Mutating a nanobody against a RelE/ParE family toxin

The target was a bacterial RelE/ParE family toxin from a type II toxin-antitoxin system.

Target sequence: MYRKVTFYTTSDGKCPVAEFIDSQPAKVAQKIAWVLKAVQEIEKVPKTYFKKLSDTDFYEVRIELGGNIYRLLGFFHNGNIVILTNGFQKKTQKTPKSEIEVCEARMKDFLKRSKENGK

Starting nanobody, numbered sequentially rather than by an antibody scheme: QLQLVETGGGLVKPGGSLRLSCVVSGFALEFYPMAWVRQAPGKELEWVSSIDSGLDSTYYEDSVKGRFTISTDNAKNTLYLQMSSLKPEDTAVYYCARNYYNLGNKRYWGQGTQVTVSS

Computed backbone of the complex, before any changes:
């Protein structure tokens, strides 16, 4: 296992990626889980599944099923941990700036709370 | 279909041990924070223990620290609670849960398994 994938939680206990996945049809949720396992288990993950976003420190998990396109955004923590912060169904070729901004805000929240807890 | 099924409860004398199991289907538990919660007769729901496999972090309510151990087998999609040095005050229905920060949302809970600690 080359990476460990986990989901960001808010300070009040919500898990936005879990809520996104739960809002999808079951076959989409199954495909997302399969791709997340591939991100953990493949040393050099094909860019069809996992890609660094240009000009950011953020990464995009990439899922496609039945002509529909889904993305989960996140960042690396402590070398090999991937913290996923938000998910969305993609409507255009470019990742929306608003989703990148959500990822950044959640990364900052995660890092702040980790330092407060001595991690 | 999300399903969480708890087993392993029963009647045990004070000082005894039990291992609770929760078999999960419909999602890969390794990506989600998982918890055990309990409800004693006539009392409110009480958080017992949580695990975040992605961060290799475990957490325990003070009264169970050193006596209970939470763990997962991700290949079997199963959550465990090893209970030892059981006391009468541990008598409760024990539930396996996802998203434990929102205790009011029982959609992601099992049906529970009864643990009775009595002479």
């Amino acid at each position: 296992m080359y990476r460990k994938v986990t989901f960001y939680t808010t300070s009040d206990g919500k898990c936005p990626v879990a809520e996104f996945i739960d809002s999808q049809p079951a076959k989409v949720a199954q495909k997302i889980a399969w791709v997340l396992k591939a991100v953990q288990e493949i040393e050099k993950v094909p860019k069809t599944y996992f890609k660094k976003l240009s000009d950011t420190d953020f990464y995009e998990v990439r899922i496609e099923l039945g002509g529909n396109i889904y993305r989960l955004l996140g960042f690396f923590h402590n070398g090999n941990i991937v913290i996923l912060t938000n998910g969305f169904q993609k409507k255009t070729q470019k990742t929306p700036k608003s989703e990148i901004e959500v990822c950044e805000a959640r990364m900052k929240d995660f890092l702040k709370r980790s330092k407060e807890n001595g991690k | 279909q999300l399903q969480l099924v708890e087993t392993g409860g029963g009647l045990v004398k004070p000082g005894g041990s039990l291992r609770l199991s929760c078999v999960v289907s419909g999602f890969a538990l390794e990506f989600y924070p998982m918890a055990w919660v309990r409800q004693a007769p006539g009392k409110e729901l009480e958080w017992v223990s949580s695990i975040d496999s992605g961060l290799d972090s475990t957490y325990y309510e003070d009264s169970v620290k050193g006596r209970f151990t939470i763990s997962t087998d991700n290949a079997k999609n199963t959550l465990y609670l090893q209970m030892s040095s059981l006391k009468p005050e541990d008598t409760a229905v024990y539930y396996c849960a996802r998203n434990y920060y929102n205790l009011g949302n029982k959609r992601y809970w099992g049906q529970g398994t009864q643990v009775t600690v009595s002479s």

All structures and outcomes described here are a model's predictions, untested by experiment.

The first design made Y32→W in the nanobody's CDR1, where the tyrosine rested against target F7 and A18. The model expected binding to fall, so the starting design was kept. The variant could not be placed reliably on the target; the larger ring may have been a poor fit.

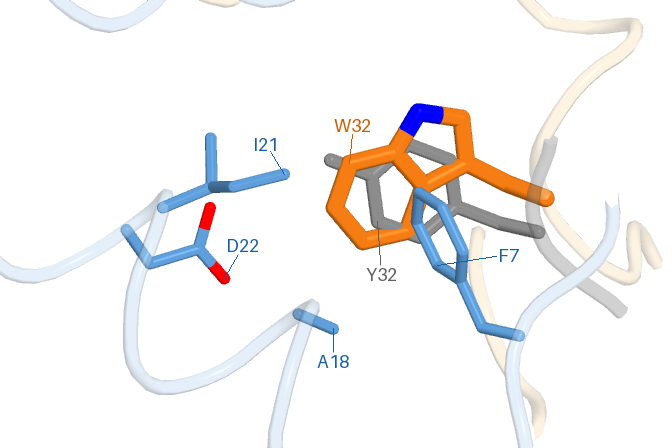
Y32→W near target F7, A18, I21 and D22, with the old side chain gray, the new one orange and target residues blue. Each close-up shows one of several predicted models, with close polar atoms joined by dashes; only those that persist from model to model count as bonds in the text.

In CDR3, Y101→R replaced a tyrosine that lay against target G13. Adding it was predicted to make binding tighter, and this became the best design so far. Arginine kept the G13 contact, while target K4 gained packing from binder D56 and lost a hydrogen bond to the backbone of binder S53. A positive charge plausibly suited this target loop, which includes the acidic D12.

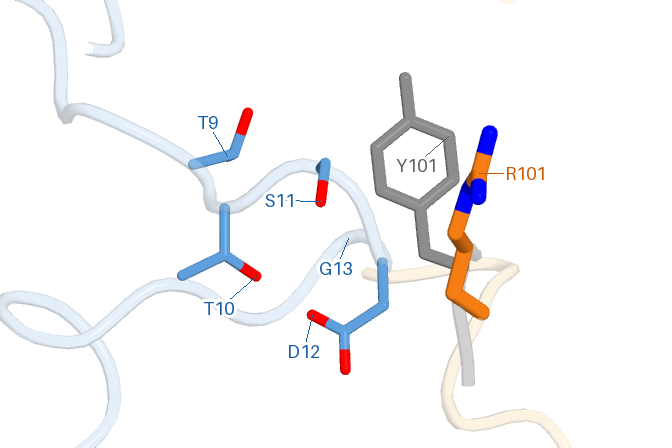
Y101→R beside target residues T9 to G13.

The next design added D52→N, Y100→W and N105→D. Binder D52, in CDR2, hydrogen-bonded to target T6, whereas the two CDR3 residues had no lasting contact. Given these mutations, the model expected improved binding, and all three were carried forward. N52 kept the bond, W100 and D105 still made no lasting contact, and binder D56 lost its packing against target K4. The contacts did not explain the gain, and no single mutation could be credited.

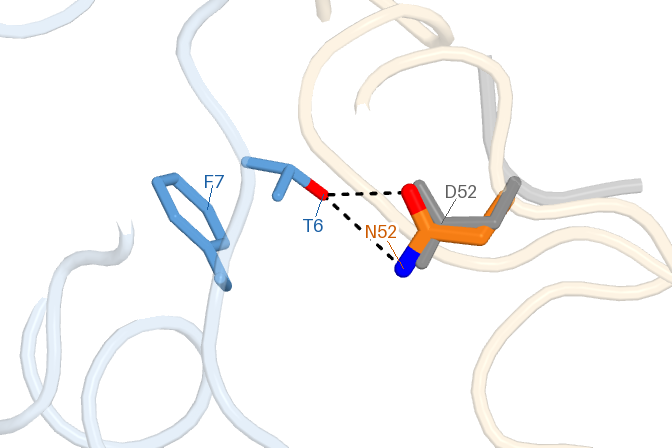
D52→N with target T6 and F7.

F31→M changed a CDR1 ring that sat among target V5, F7, L36, K37 and Q40, with its backbone hydrogen-bonded to that of F7. Recognition of the target was predicted to deteriorate, and F31 stayed. Methionine kept the backbone bond and added another to target T6, but its side chain reached only V5, F7 and L36. A flexible chain probably filled this pocket between strand and helix less fully than a broad ring.

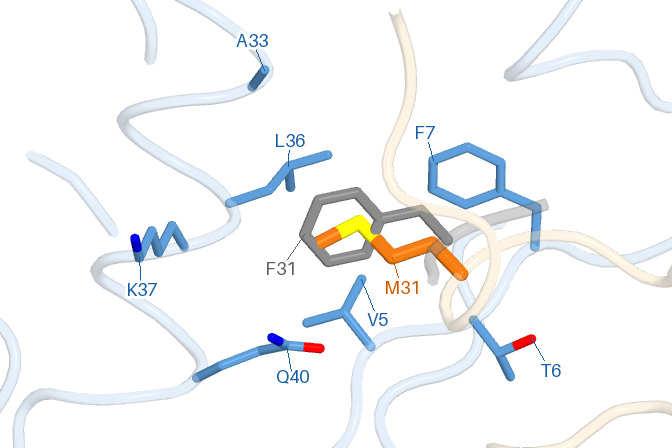
F31→M among target V5, F7, L36, K37 and Q40.

R101→V shortened a binder side chain that by now touched both D12 and G13 of the target. Predicted binding was lower, so the arginine was retained. Valine touched only G13, although binder E30 gained a salt bridge to target K37. The loss of reach and positive charge near D12 was a likely cause.

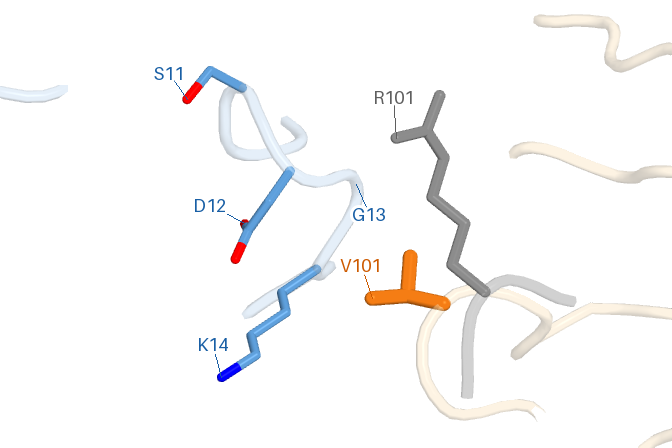
R101→V beside target S11, D12, G13 and K14.

Y32→D put an acid in place of the ring that met target F7 and A18. The variant's computed affinity came out far behind the best design so far, and it was dropped. Aspartate touched only F7. Binder F27 picked up target F7 and I21, but binder L55 lost target T6 and binder Y108 lost its hydrogen bond to target D22. A short, charged group was probably ill suited to this nonpolar patch.

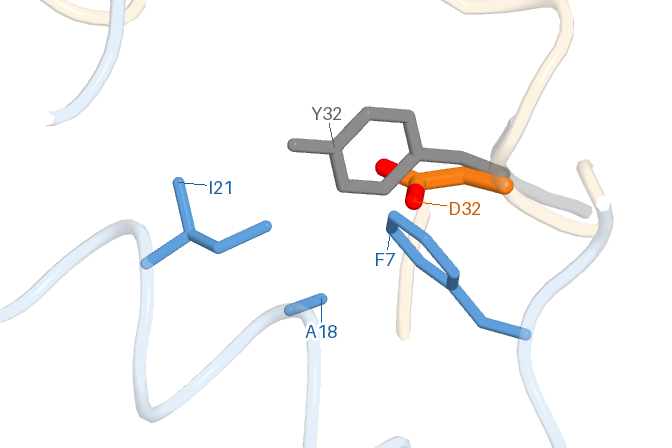
Y32→D with target F7, A18 and I21.

L55→Y, R98→E and Y108→R came together. Binder L55 lay against target T6, I81 and F110, while target D22 had a salt bridge from R98 and both a hydrogen bond and packing from Y108. The model expected binding to fall sharply, and none was kept. No dependable bound structure emerged. Placing an acid opposite D22 may have caused repulsion, but its effect could not be separated from the others.

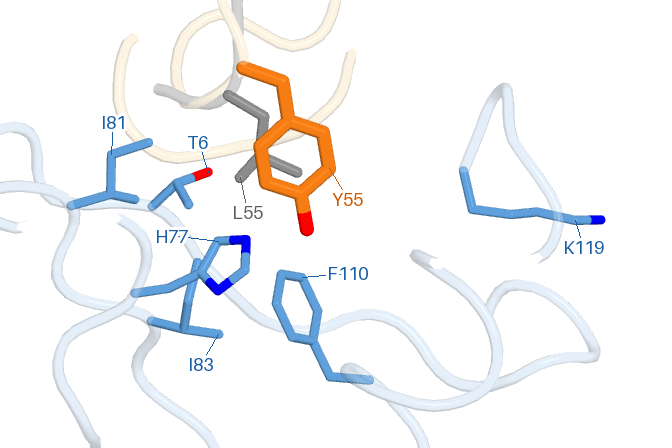
L55→Y near target T6, H77, I81, I83 and F110.

F31→L exchanged the ring contacting target V5, F7, L36, K37 and Q40 for a branched hydrophobic side chain. This was predicted to make binding much weaker, and it was discarded. Leucine touched only V5 and F7, losing the helix contacts and the backbone bond to F7. Hydrophobicity alone seemed insufficient without the ring's shape and reach.

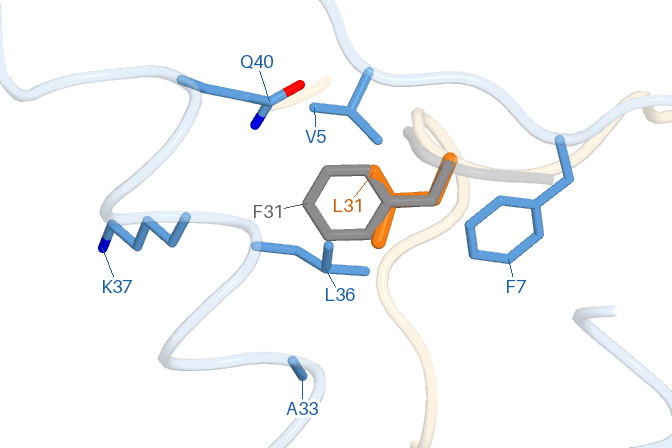
F31→L among target V5, F7, L36, K37 and Q40.

Y32→K placed a flexible, positive side chain where tyrosine met target F7 and A18. Given this mutation, the model expected greatly diminished binding, and Y32 remained. The complex was too uncertain for contacts to be read, but burying a charge against those nonpolar residues would probably be costly.

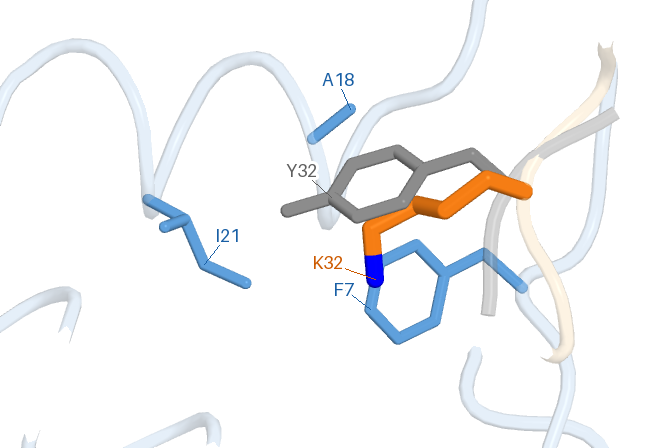
Y32→K, laid onto the earlier design's pose, near target F7, A18 and I21.

F31→R brought a charge to the binder position enclosed by target V5, F7, L36, K37 and Q40. Recognition was predicted to deteriorate markedly, and the mutation was set aside. Arginine kept V5 and F7, hydrogen-bonded to Q40 and the V5 backbone, and added a bond from its own backbone to target T6. It no longer packed against the helix, however, and polar bonds apparently could not replace that fit.

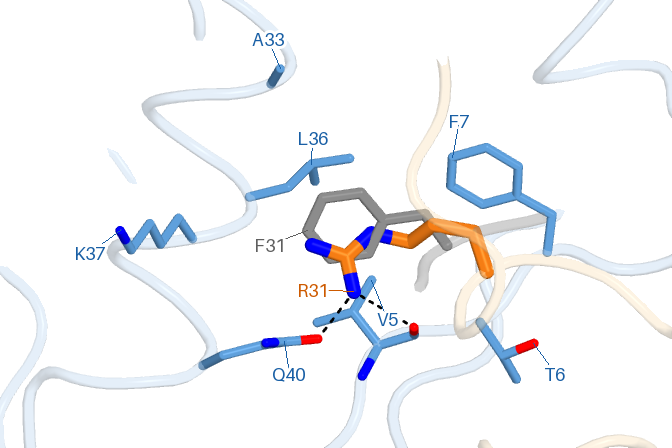
F31→R with target V5, T6, F7, L36, K37 and Q40.

Another design combined S53→I, G54→E and R101→K. In CDR2, S53 only grazed target K4, and G54 grazed target K4, V5, T6 and I81; in CDR3, R101 touched target D12 and G13. Modelled binding was far lower, and the set was dropped. The nanobody shifted, with E54 against T6, I53 still just brushing K4, and K101 lacking stable contact. Binder F31 lost its backbone bond to target F7, and T6 lost its bond to binder N52 and its packing with binder L55. Crowding along the target strand was one possible cause, though no mutation was isolated.

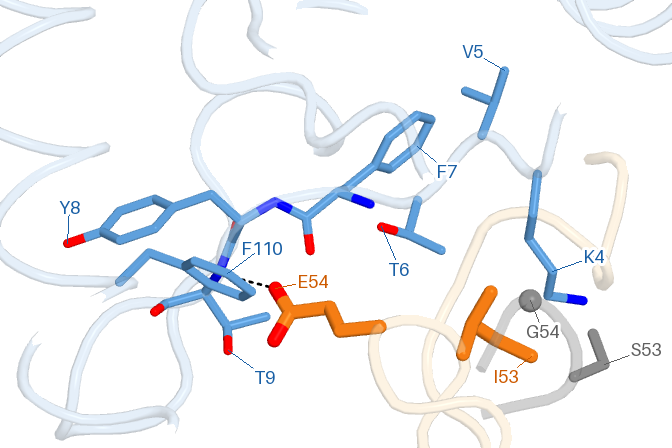
G54→E and S53→I near target K4 to T9, with the old binder laid onto the new pose.

Y32→F, L55→M and R101→Y altered all three binding loops. On the target, F7 and A18 had met Y32; T6, I81 and F110 had met L55; and D12 and G13 had met R101. Predicted affinity came out far behind the best design so far, which stood. The model found no convincing placement, so this design could not show whether the Y32 hydroxyl or the L55 shape mattered individually.

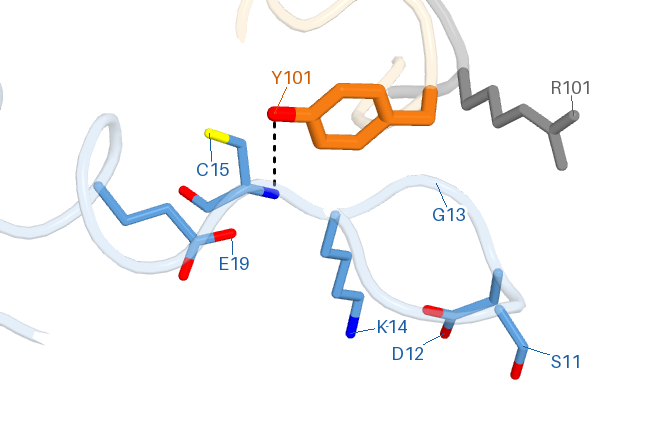
R101→Y near target S11 to C15 and E19.

N52→S shortened the binder side chain that hydrogen-bonded to target T6. The model expected binding to fall, and N52 was kept. Serine only skimmed T6, although binder Y59 gained contact with target K119. It was probably too short to make the bond that both aspartate and asparagine had formed.

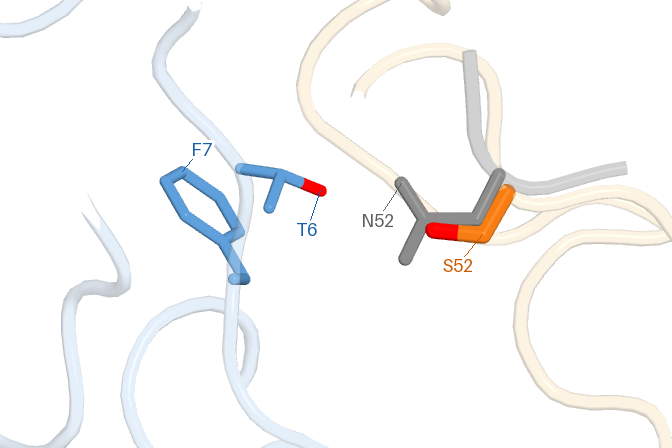
N52→S with target T6 and F7.

F31→V, Y32→M and R98→Y replaced the ring in the target's strand-helix pocket, the ring on target F7 and A18, and the salt bridge to target D22. Adding them was expected to make binding much weaker, and none was carried forward. The nanobody moved, leaving V31 and M32 touching only F7, while Y98 met A18 and hydrogen-bonded to D22. Binder Y108 lost its bond to D22, though binder F27 reached target I21 and binder N99 reached target K14 and the C15 backbone. These scattered gains apparently did not offset the losses at the centre.

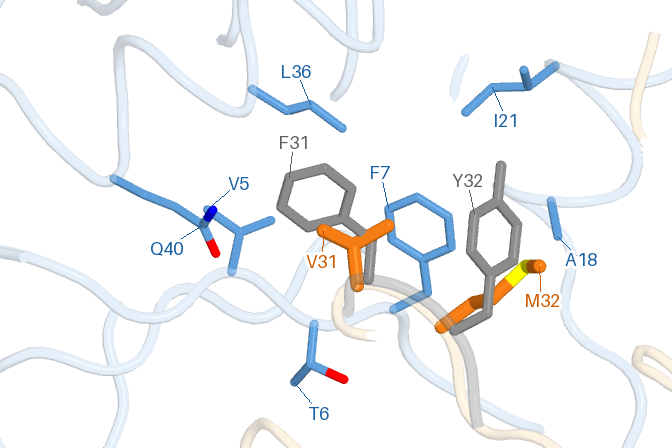
F31→V and Y32→M near target V5, F7, A18, I21 and L36.

R101→Y, made alone, restored the starting residue in place of the arginine touching target D12 and G13. Predicted binding was far lower, and R101 stayed. Tyrosine lost D12 but lay against target G13 and K14 and hydrogen-bonded to the C15 backbone. Binder E30 also gained a salt bridge to target K37, and binder L55 reached target I83. The added contacts did not explain the result, which suggested that charge near D12 mattered more.

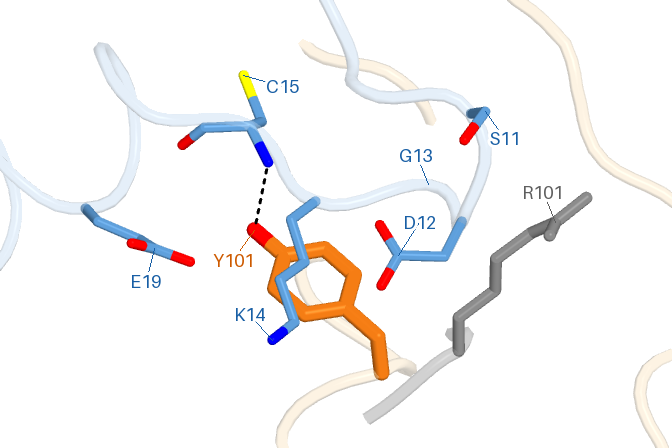
R101→Y beside target D12, G13, K14 and C15.

F31→H, R98→Y and N99→P were then combined. Binder F31 filled the pocket around target F7 and L36, R98 paired with target D22, and N99 had no persistent contact. The model expected severely diminished binding, and the design was discarded. Its bound arrangement was uncertain. A more polar ring, a lost salt bridge or a loop constrained by proline could each have contributed.

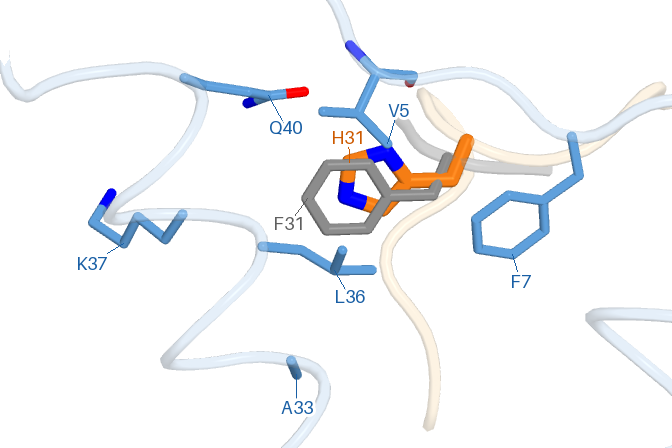
F31→H among target V5, F7, L36, K37 and Q40.

R101→L put a neutral side chain where arginine touched target D12 and G13. Recognition was predicted to deteriorate, so the arginine was retained. Leucine contacted only G13, while binder Y59 picked up target K119. As with valine, a hydrophobic residue seemed to offer the acidic D12 little.

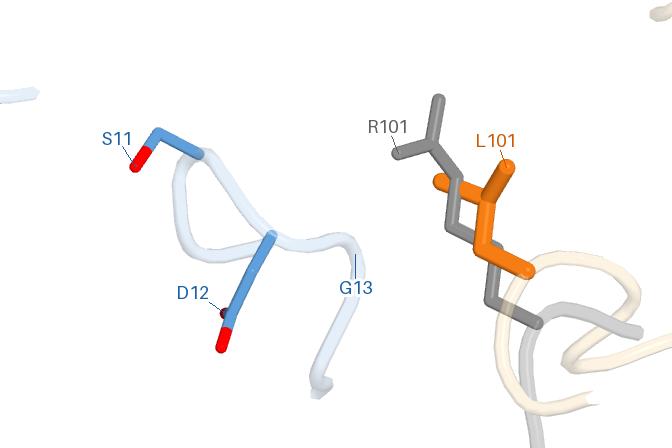
R101→L beside target S11, D12 and G13.

P33→E replaced a CDR1 proline that rested on target T9. The variant's predicted affinity came out ahead, and it became the best design so far. Glutamate made only glancing contact with T9, so the contacts did not account for the gain. Removing proline may have let the loop carrying F31 and Y32 settle more easily.

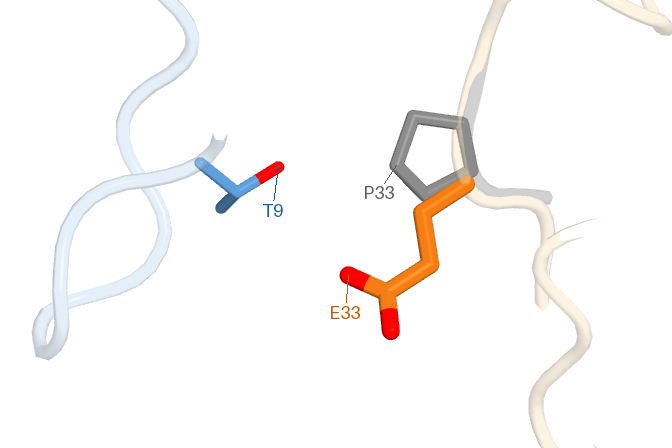
P33→E beside target T9.

On that background, F31→V shrank the residue that contacted target V5, F7, L36, K37 and Q40 and made backbone hydrogen bonds to target T6 and F7. The model expected binding to fall steeply, and F31 was kept. Valine preserved the backbone bonds and touched V5 and F7, but it lost the helix and the nanobody shifted. It was probably too small to span the pocket.

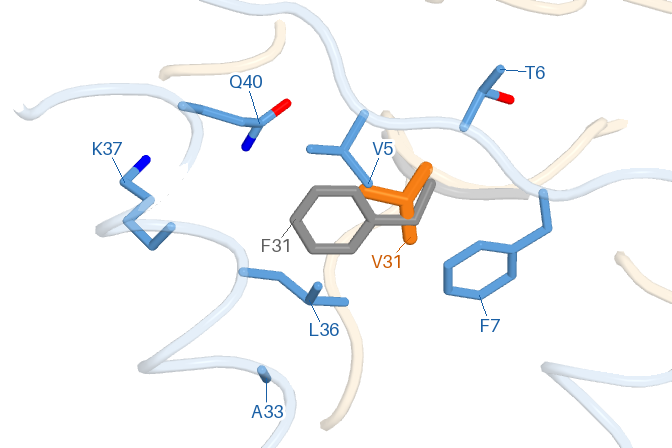
F31→V among target V5, T6, F7, L36, K37 and Q40.

The best design overall carried P33→E, D52→N, Y100→W, Y101→R and N105→D. It was predicted to bind far better than the starting nanobody, with a confidently modelled interface.

Final sequence: QLQLVETGGGLVKPGGSLRLSCVVSGFALEFYEMAWVRQAPGKELEWVSSINSGLDSTYYEDSVKGRFTISTDNAKNTLYLQMSSLKPEDTAVYYCARNWRNLGDKRYWGQGTQVTVSS

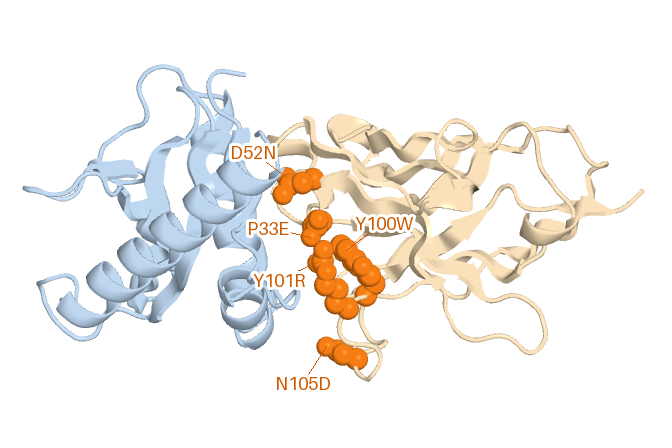
The whole final complex, with the target pale blue, the binder pale orange and the side chains that differ from the start as orange spheres.

Against this target, the predictions favored a binder anchored by two aromatic residues in CDR1. Position 31 did best with phenylalanine, which bridged target V5 and F7 on the strand and L36, K37 and Q40 on the helix. Position 32 did best with tyrosine against target F7 and A18. Around them, the predictions favored a side chain at 52 long enough to hydrogen-bond to target T6, such as asparagine, and arginine at 101 beside target D12 and G13. They also preferred glutamate to proline at 33, for reasons that remained unclear.

The favored design retained binder R98 and Y108 on target D22, binder D56 on target K4, binder E30 on target Q40, and binder L55 on target T6, I81 and F110, though none of these was mutated alone. The predictions weighed against aliphatic or positive residues at 31, charged or bulkier ones at 32, and valine, leucine or tyrosine at 101, even when such mutations created new contacts elsewhere.